A tyrosine on a strand of the target, just past a loop rich in acidic residues, marked the site addressed here. The target was the vacuolar protein sorting/targeting protein PEP1 from Basidiomycota, and the binder was an 87-residue miniprotein with two helices. All structures and outcomes were predictions, with no measurements behind them.

Target sequence: MASNEDIKLSEEHPPTARAITAFKTIEGSIKNHMIKLRRDWNKHEPRMWAATEGLSDEELTNWTAEKDLVGTRAGAVAYGVIIFGRIRIPALSKSGYVFVRIFDPSDEAKSDRDVEFHSIFTNEIRNPATAHEVGKENDIIDYRAIQTDEDKLEFFNE

Starting binder: SSEEEDEEEERRIERELEKLKQQAKSLRARKFSLRKQRSASSSSASSSSLSSQIASVNAQLKATNKQIIQLYAQLSEVRQRRRLRRQ

A model of the two together, with the target as the first chain:
Amino acid sequence: MASNEDIKLSEEHPPTARAITAFKTIEGSIKNHMIKLRRDWNKHEPRMWAATEGLSDEELTNWTAEKDLVGTRAGAVAYGVIIFGRIRIPALSKSGYVFVRIFDPSDEAKSDRDVEFHSIFTNEIRNPATAHEVGKENDIIDYRAIQTDEDKLEFFNE
Amino acid sequence: SSEEEDEEEERRIERELEKLKQQAKSLRARKFSLRKQRSASSSSASSSSLSSQIASVNAQLKATNKQIIQLYAQLSEVRQRRRLRRQ
Repeated sequence: MASNEDIKLSEEHPPTARAITAFKTIEGSIKNHMIKLRRDWNKHEPRMWAATEGLSDEELTNWTAEKDLVGTRAGAVAYGVIIFGRIRIPALSKSGYVFVRIFDPSDEAKSDRDVEFHSIFTNEIRNPATAHEVGKENDIIDYRAIQTDEDKLEFFNE
Repeated sequence: SSEEEDEEEERRIERELEKLKQQAKSLRARKFSLRKQRSASSSSASSSSLSSQIASVNAQLKATNKQIIQLYAQLSEVRQRRRLRRQ
């Protein structure tokens, strides 16, 4: 099968009913993963979940697919579609999102149990003021699980 | 049976994917730490050593990402076989 680089993604658009249903199906899995990742990856630098400090686990995960999945991009793959979702975290005082990758199998083979959670994106942040060496990743200053309005919903694996 | 074999293969691939994703996160955290150390270094010998370590981490990240891509493809094939069997 072709590599992930061969997948043609739509432009980001509001979620279809299909996408909302798919994310709703595995909403609990996404929320459990968010809690685990914050616990595991916010103890020491880089604190990947720093934007959520001060939120309880309940506040972190009180979003719903119906209300808070605000954008998606999708690409056809063998046996279904890969869907990348922008999920708003309403408890944050500033606009903030998690980017989530899922797989939704074709209708002919599908049951609700067949929707797959894949991953939550961690963004690599560079210092724009000190990026002076071409072709190097020398000035990475943070890794963030919470994305902003300026962050594009791009292809990711992990 | 074929179903039992596919179920075992799916679980094996899932475990390996989780391991590789966690490895990628650990490598990214290590790269972040090494870059902070290099930025704070006042010695060209220390800076050169840290740059060499960062290059090694980048190579490991590339290899890990390749493995993740390959395992997603394998998982998709196994899961499709199991889905069709359930119809």

The first trial made the swap L84K in the binder's second helix, where leucine had no lasting partner. It was a probable improvement in binding and became the working design. Lys84 only grazed the target's Ala109, so any benefit may have been indirect: binder Arg83 gained a salt bridge to target Asp107.

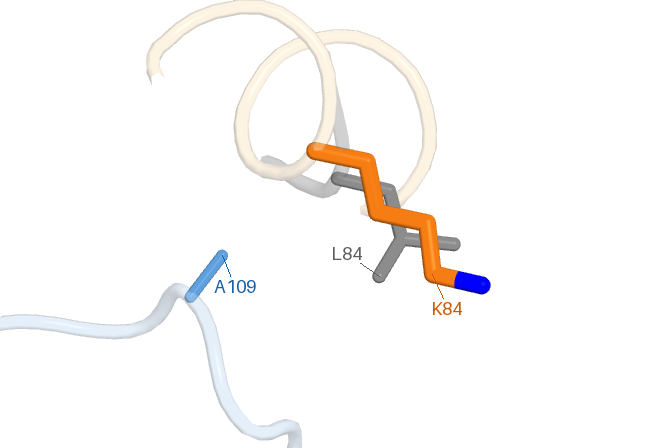
L84K beside target Ala109, with the old side chain gray, the new one orange and target residues blue. Only one of the repeated predictions is pictured each time, with dashes for its possible hydrogen bonds; a bond that most other predictions lack is treated as absent in the text.

Next came R35H in the first helix, with N65Y and S76A in the second. On the target, the arginine had touched Asn138, Asp139 and Ile140, the asparagine had bonded to Asn157, and the serine had brushed Ala78, Tyr79 and Phe103. The prediction was favorable, and all three were kept. His35 hydrogen-bonded to the target's Asp139 and Ile140 backbone, Tyr65 lay against Asn157 and Glu158, and Ala76 rested on Phe103. Each plausibly fitted more closely, though none could be credited alone.

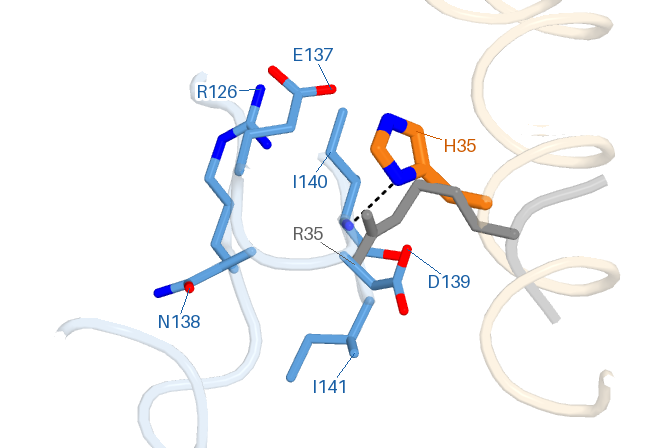
R35H among target Glu137, Asn138, Asp139 and Ile140.

R28E, F32N and R83L were tried together. In the first helix, Arg28 had hydrogen-bonded to the target's Thr122 and met the strand tyrosine, Tyr143, while Phe32 nestled among Glu45, Pro46 and Ile140 through Tyr143. Binder Arg83 had paired with Asp107 and Asp114. For binding to the target, the set was predicted to be severely detrimental and was dropped. The binder could not be placed reliably, perhaps because hydrogen bonds, aromatic packing and salt bridges were removed at once.

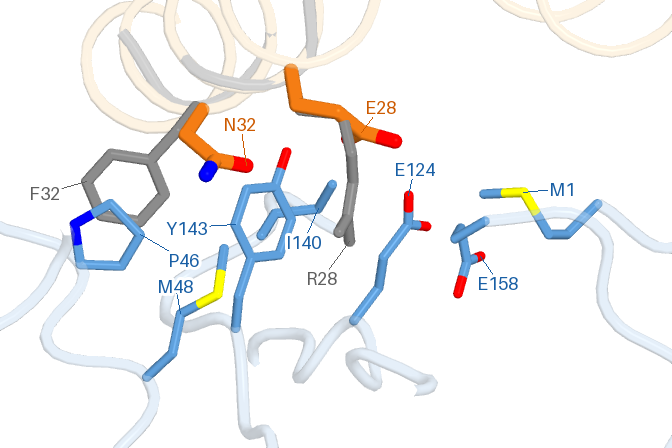
F32N and R28E overlaid on the earlier pose, near target Pro46, Glu124 and Tyr143.

R28D changed only the arginine that met the target's Thr122 and Tyr143. It was a probable impairment, and a large one, so Arg28 stayed. No credible complex emerged. Aspartate is short and its side chain cannot donate hydrogen bonds, so it likely could not reproduce the links to Thr122.

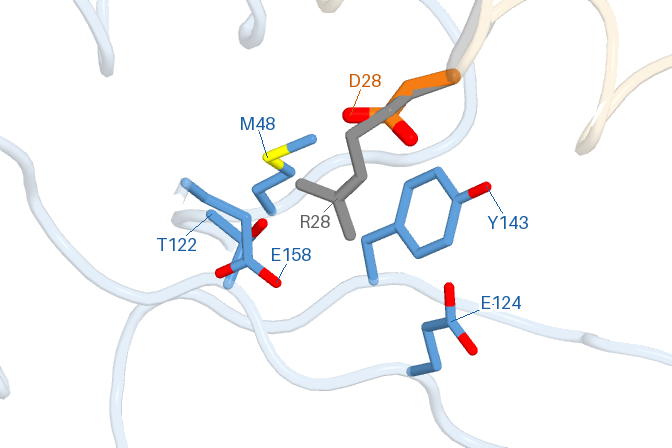
R28D overlaid on the earlier pose, near target Thr122, Glu124 and Tyr143.

The fifth trial combined H35A, R38K and I69V. Binder His35 and Arg38 had both held the target's acidic loop at Glu137 and Asp139, while Ile69, on the second helix, touched target Asn157. The computed result was strongly unfavorable, and the swaps were discarded. With the binding arrangement uncertain, a loosened hold on the loop was plausible, but no single swap could be blamed.

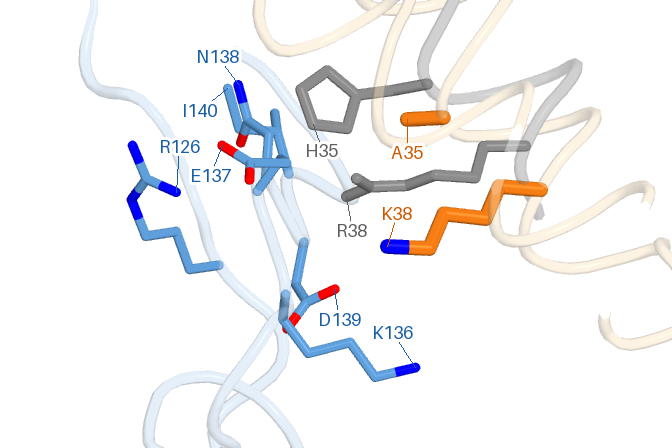
H35A and R38K beside target Glu137, Asp139 and Ile140.

H35Q replaced just the histidine that bonded to target Asp139 and Ile140. For predicted binding it was highly detrimental, and histidine remained. The variant found no dependable position on the target. Glutamine can also form hydrogen bonds, which suggested that the geometry of the ring mattered as well as its polarity.

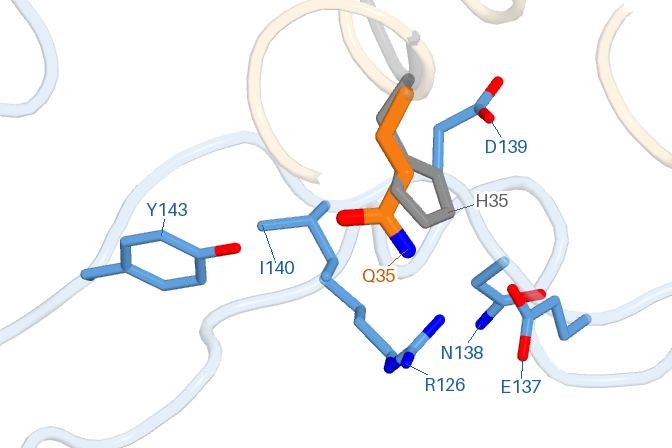
H35Q overlaid on the earlier pose, near target Asp139 and Ile140.

S47N and I69D both lay in the second helix, where the serine had skimmed the target's Lys136 and the isoleucine had leaned on Asn157. The pair was a probable improvement and entered the working design. Asp69 formed a salt bridge with target Arg101 and a hydrogen bond with Asn157, whereas Asn47 only brushed His132 and Glu133. Matching a carboxylate to this polar patch seemed the likelier explanation, although neither swap was tested alone.

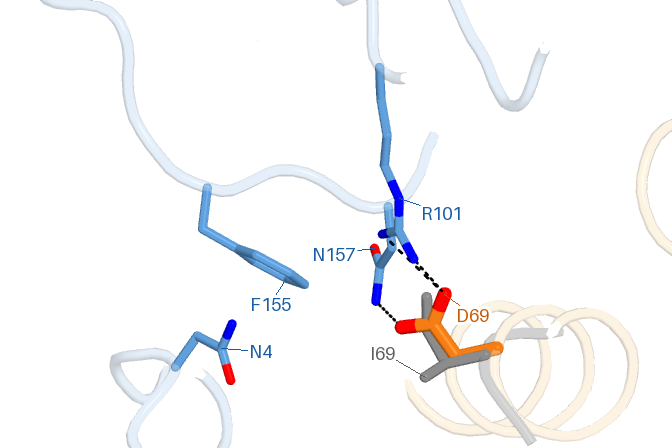
I69D with target Arg101, Phe155 and Asn157.

The eighth trial introduced F32V, K62Q and E77M. Binder Phe32 had filled the space between target Pro46 and Tyr143, Lys62 had no regular partner, and Glu77 lay against target Tyr79. The prediction was very unfavorable, and none was kept. Val32 still reached Pro46 and Tyr143 but lost Glu45 and Ile140 through Asp142, while the other two positions kept their roles. Valine was probably too small to cover what the ring had covered.

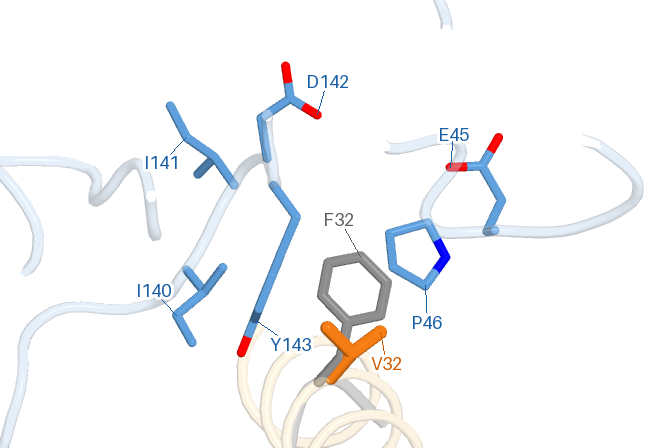
F32V among target Glu45, Pro46 and Ile140 through Tyr143.

H35K put a positive charge where histidine had bonded to the target's Asp139 and Ile140 backbone. For modelled binding it was sharply detrimental and was set aside. No trustworthy complex resulted. Lysine might seem suited to an acidic loop, but charge on a flexible chain apparently could not replace the ring's packing and directed bonds.

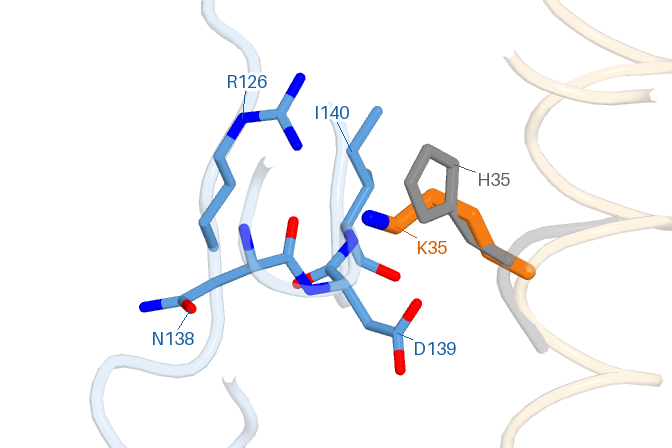
H35K overlaid on the earlier pose, near target Arg126, Asp139 and Ile140.

R38G, L75N and R83Y followed. The two arginines had formed salt bridges with target Asp139 and Asp114, respectively, and the leucine had just reached Glu116. The set was a probable impairment and was not adopted. Asn75 hydrogen-bonded to target Glu116 and Tyr83 to the Glu108 backbone, but Gly38 held nothing, and binder His35 lost its bond to Ile140. The new bonds seemingly did not repay the lost salt bridges and the looser hold on the loop.

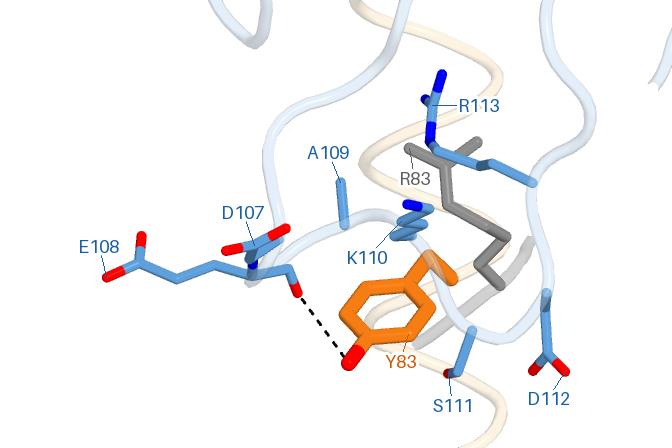
R83Y beside target Asp107, Glu108 and Ala109.

D69E, L75S and R83N altered second-helix residues that had, in turn, paired with target Arg101, grazed Glu116 and paired with Asp114. Essentially no effect was predicted, and the working design stood. Glu69 kept the bridge to Arg101, Ser75 bonded to Glu116, and Asn83 bonded to Asp114 and the Ala109 backbone. These polar contacts may have roughly balanced those given up.

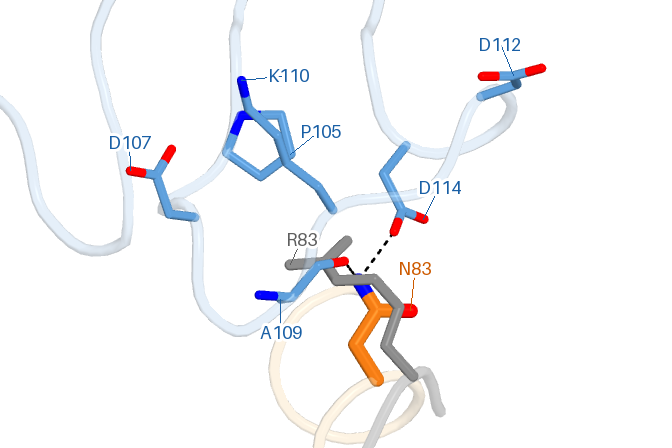
R83N beside target Pro105, Ala109 and Asp114.

The twelfth trial joined K25R, R28I and Y72E. On the target, the lysine had engaged Asp40 and Trp41, the arginine Thr122 and Tyr143, and the tyrosine His118. For binding, the combination was computed to be strongly detrimental and was abandoned. The binder's placement became uncertain. Isoleucine's inability to make arginine's side-chain bonds was a reasonable suspect, though the other swaps could have contributed.

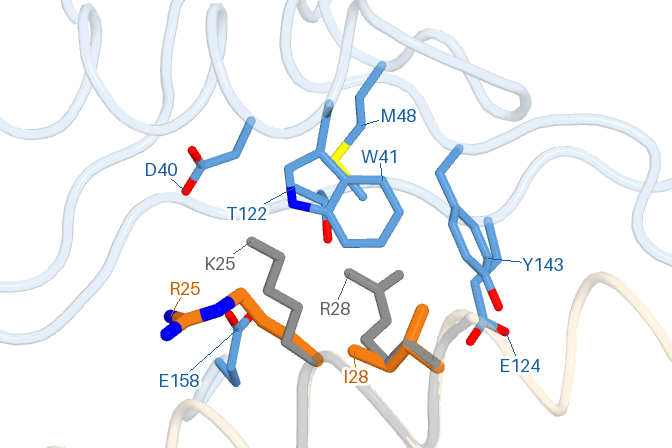
R28I and K25R overlaid on the earlier pose, near target Asp40, Trp41, Thr122 and Tyr143.

S48D and N58K changed a second-helix serine that skimmed target Glu133 and an asparagine that hydrogen-bonded to Glu137. They were a probable wash and were not carried forward. Asp48 had no lasting contact, while Lys58 formed a salt bridge with Glu137, perhaps trading one polar link for another of similar worth.

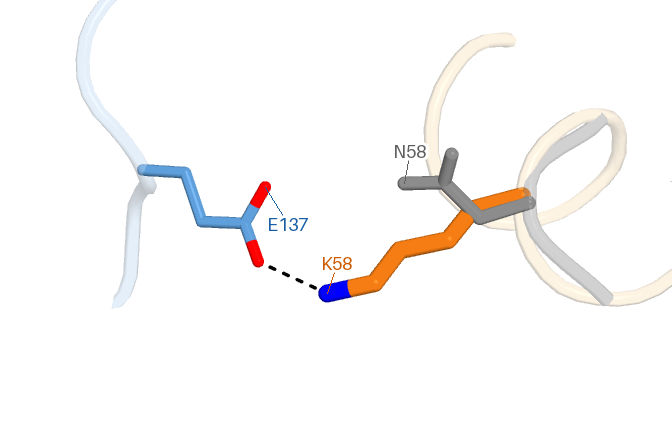
N58K beside target Glu137.

N47K replaced an asparagine that lightly touched the target's His132 and Glu133. The prediction showed no real effect, so asparagine stayed. Lys47 found no consistent partner, as might be expected at the rim of an interface.

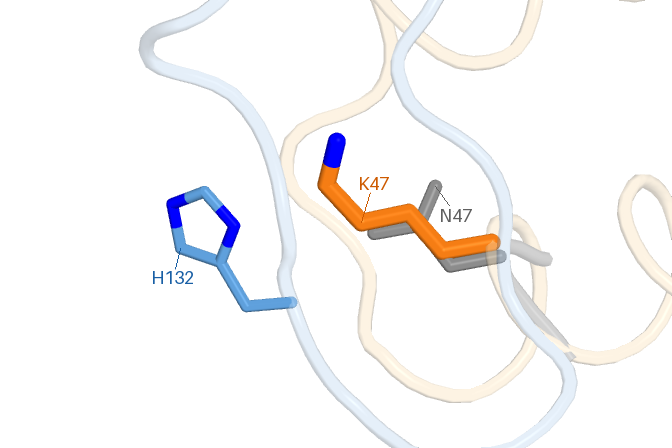
N47K near target His132.

R28L put a hydrophobic side chain in place of the arginine bonded to target Thr122 and Tyr143. For predicted binding it was severely detrimental and was rejected. The binder shifted, Leu28 made no stable contact, and binder Phe32 lost touch with target Ile140 and Asp142. Since a neutral replacement fared badly, as aspartate had, the likely need was for arginine's own reach, charge and hydrogen bonds.

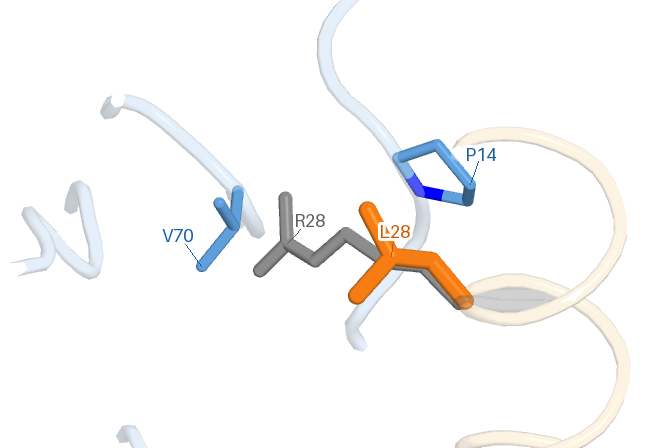
R28L with the two binders superimposed, near target Pro14 and Val70.

F32E, Q70V and Q80E were made together. The phenylalanine had lain between target Pro46 and Tyr143, binder Gln70 had no steady partner, and Gln80 rested on target Tyr79. The set was a probable impairment of large size, leaving the working design unchanged. No convincing complex formed. Putting a carboxylate in the ring's place, near target Glu45 and Asp142, was plausibly costly, though that swap was not isolated.

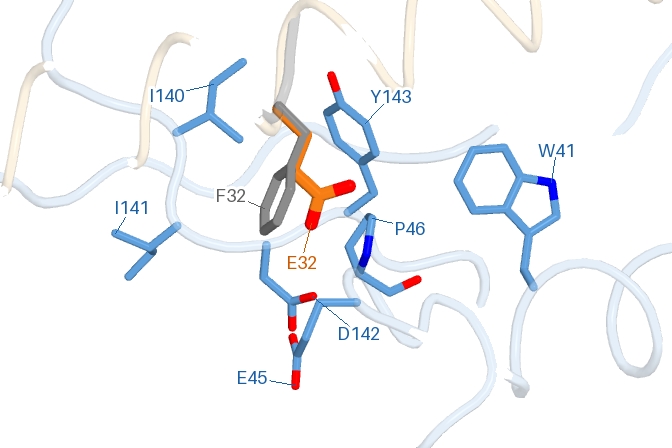
F32E overlaid on the earlier pose, near target Glu45, Pro46, Asp142 and Tyr143.

The best design overall came from the seventh trial and carried R35H, S47N, N65Y, I69D, S76A and L84K. It was predicted to bind far better than the starting binder, with a confidently modelled interface.

Final binder: SSEEEDEEEERRIERELEKLKQQAKSLRARKFSLHKQRSASSSSASNSSLSSQIASVNAQLKATYKQIDQLYAQLAEVRQRRRKRRQ

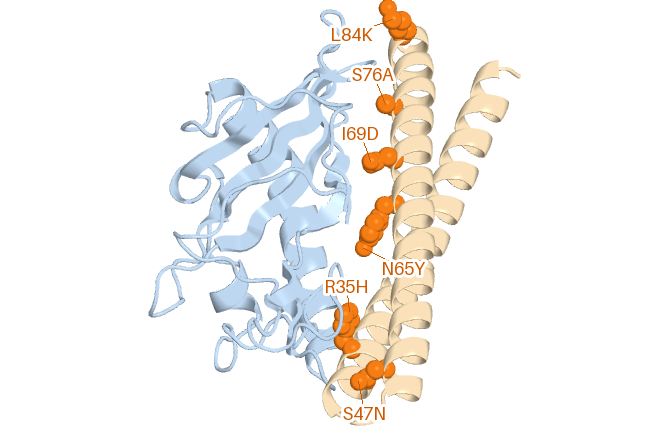
The final complex, with the target pale blue, the binder pale orange and side chains that differ from the start as orange spheres.

The predictions favored a binder anchored by three first-helix residues: arginine at 28 to bond with the target's Thr122, phenylalanine at 32 to spread between Pro46 and Tyr143, and histidine at 35 to hold Asp139 and Ile140. Binder Arg38 appeared to support that hold. On the second helix, with evidence only from combined swaps, they favored an acid at 69 facing target Arg101, tyrosine at 65 against Asn157, alanine at 76 against Phe103, and a side chain at 83 able to bond with Asp114. Binder positions 47, 48 and 58 tolerated the changes tried. The predictions argued against acidic or aliphatic residues at 28, glutamine or lysine at 35, and probably small or polar residues at 32.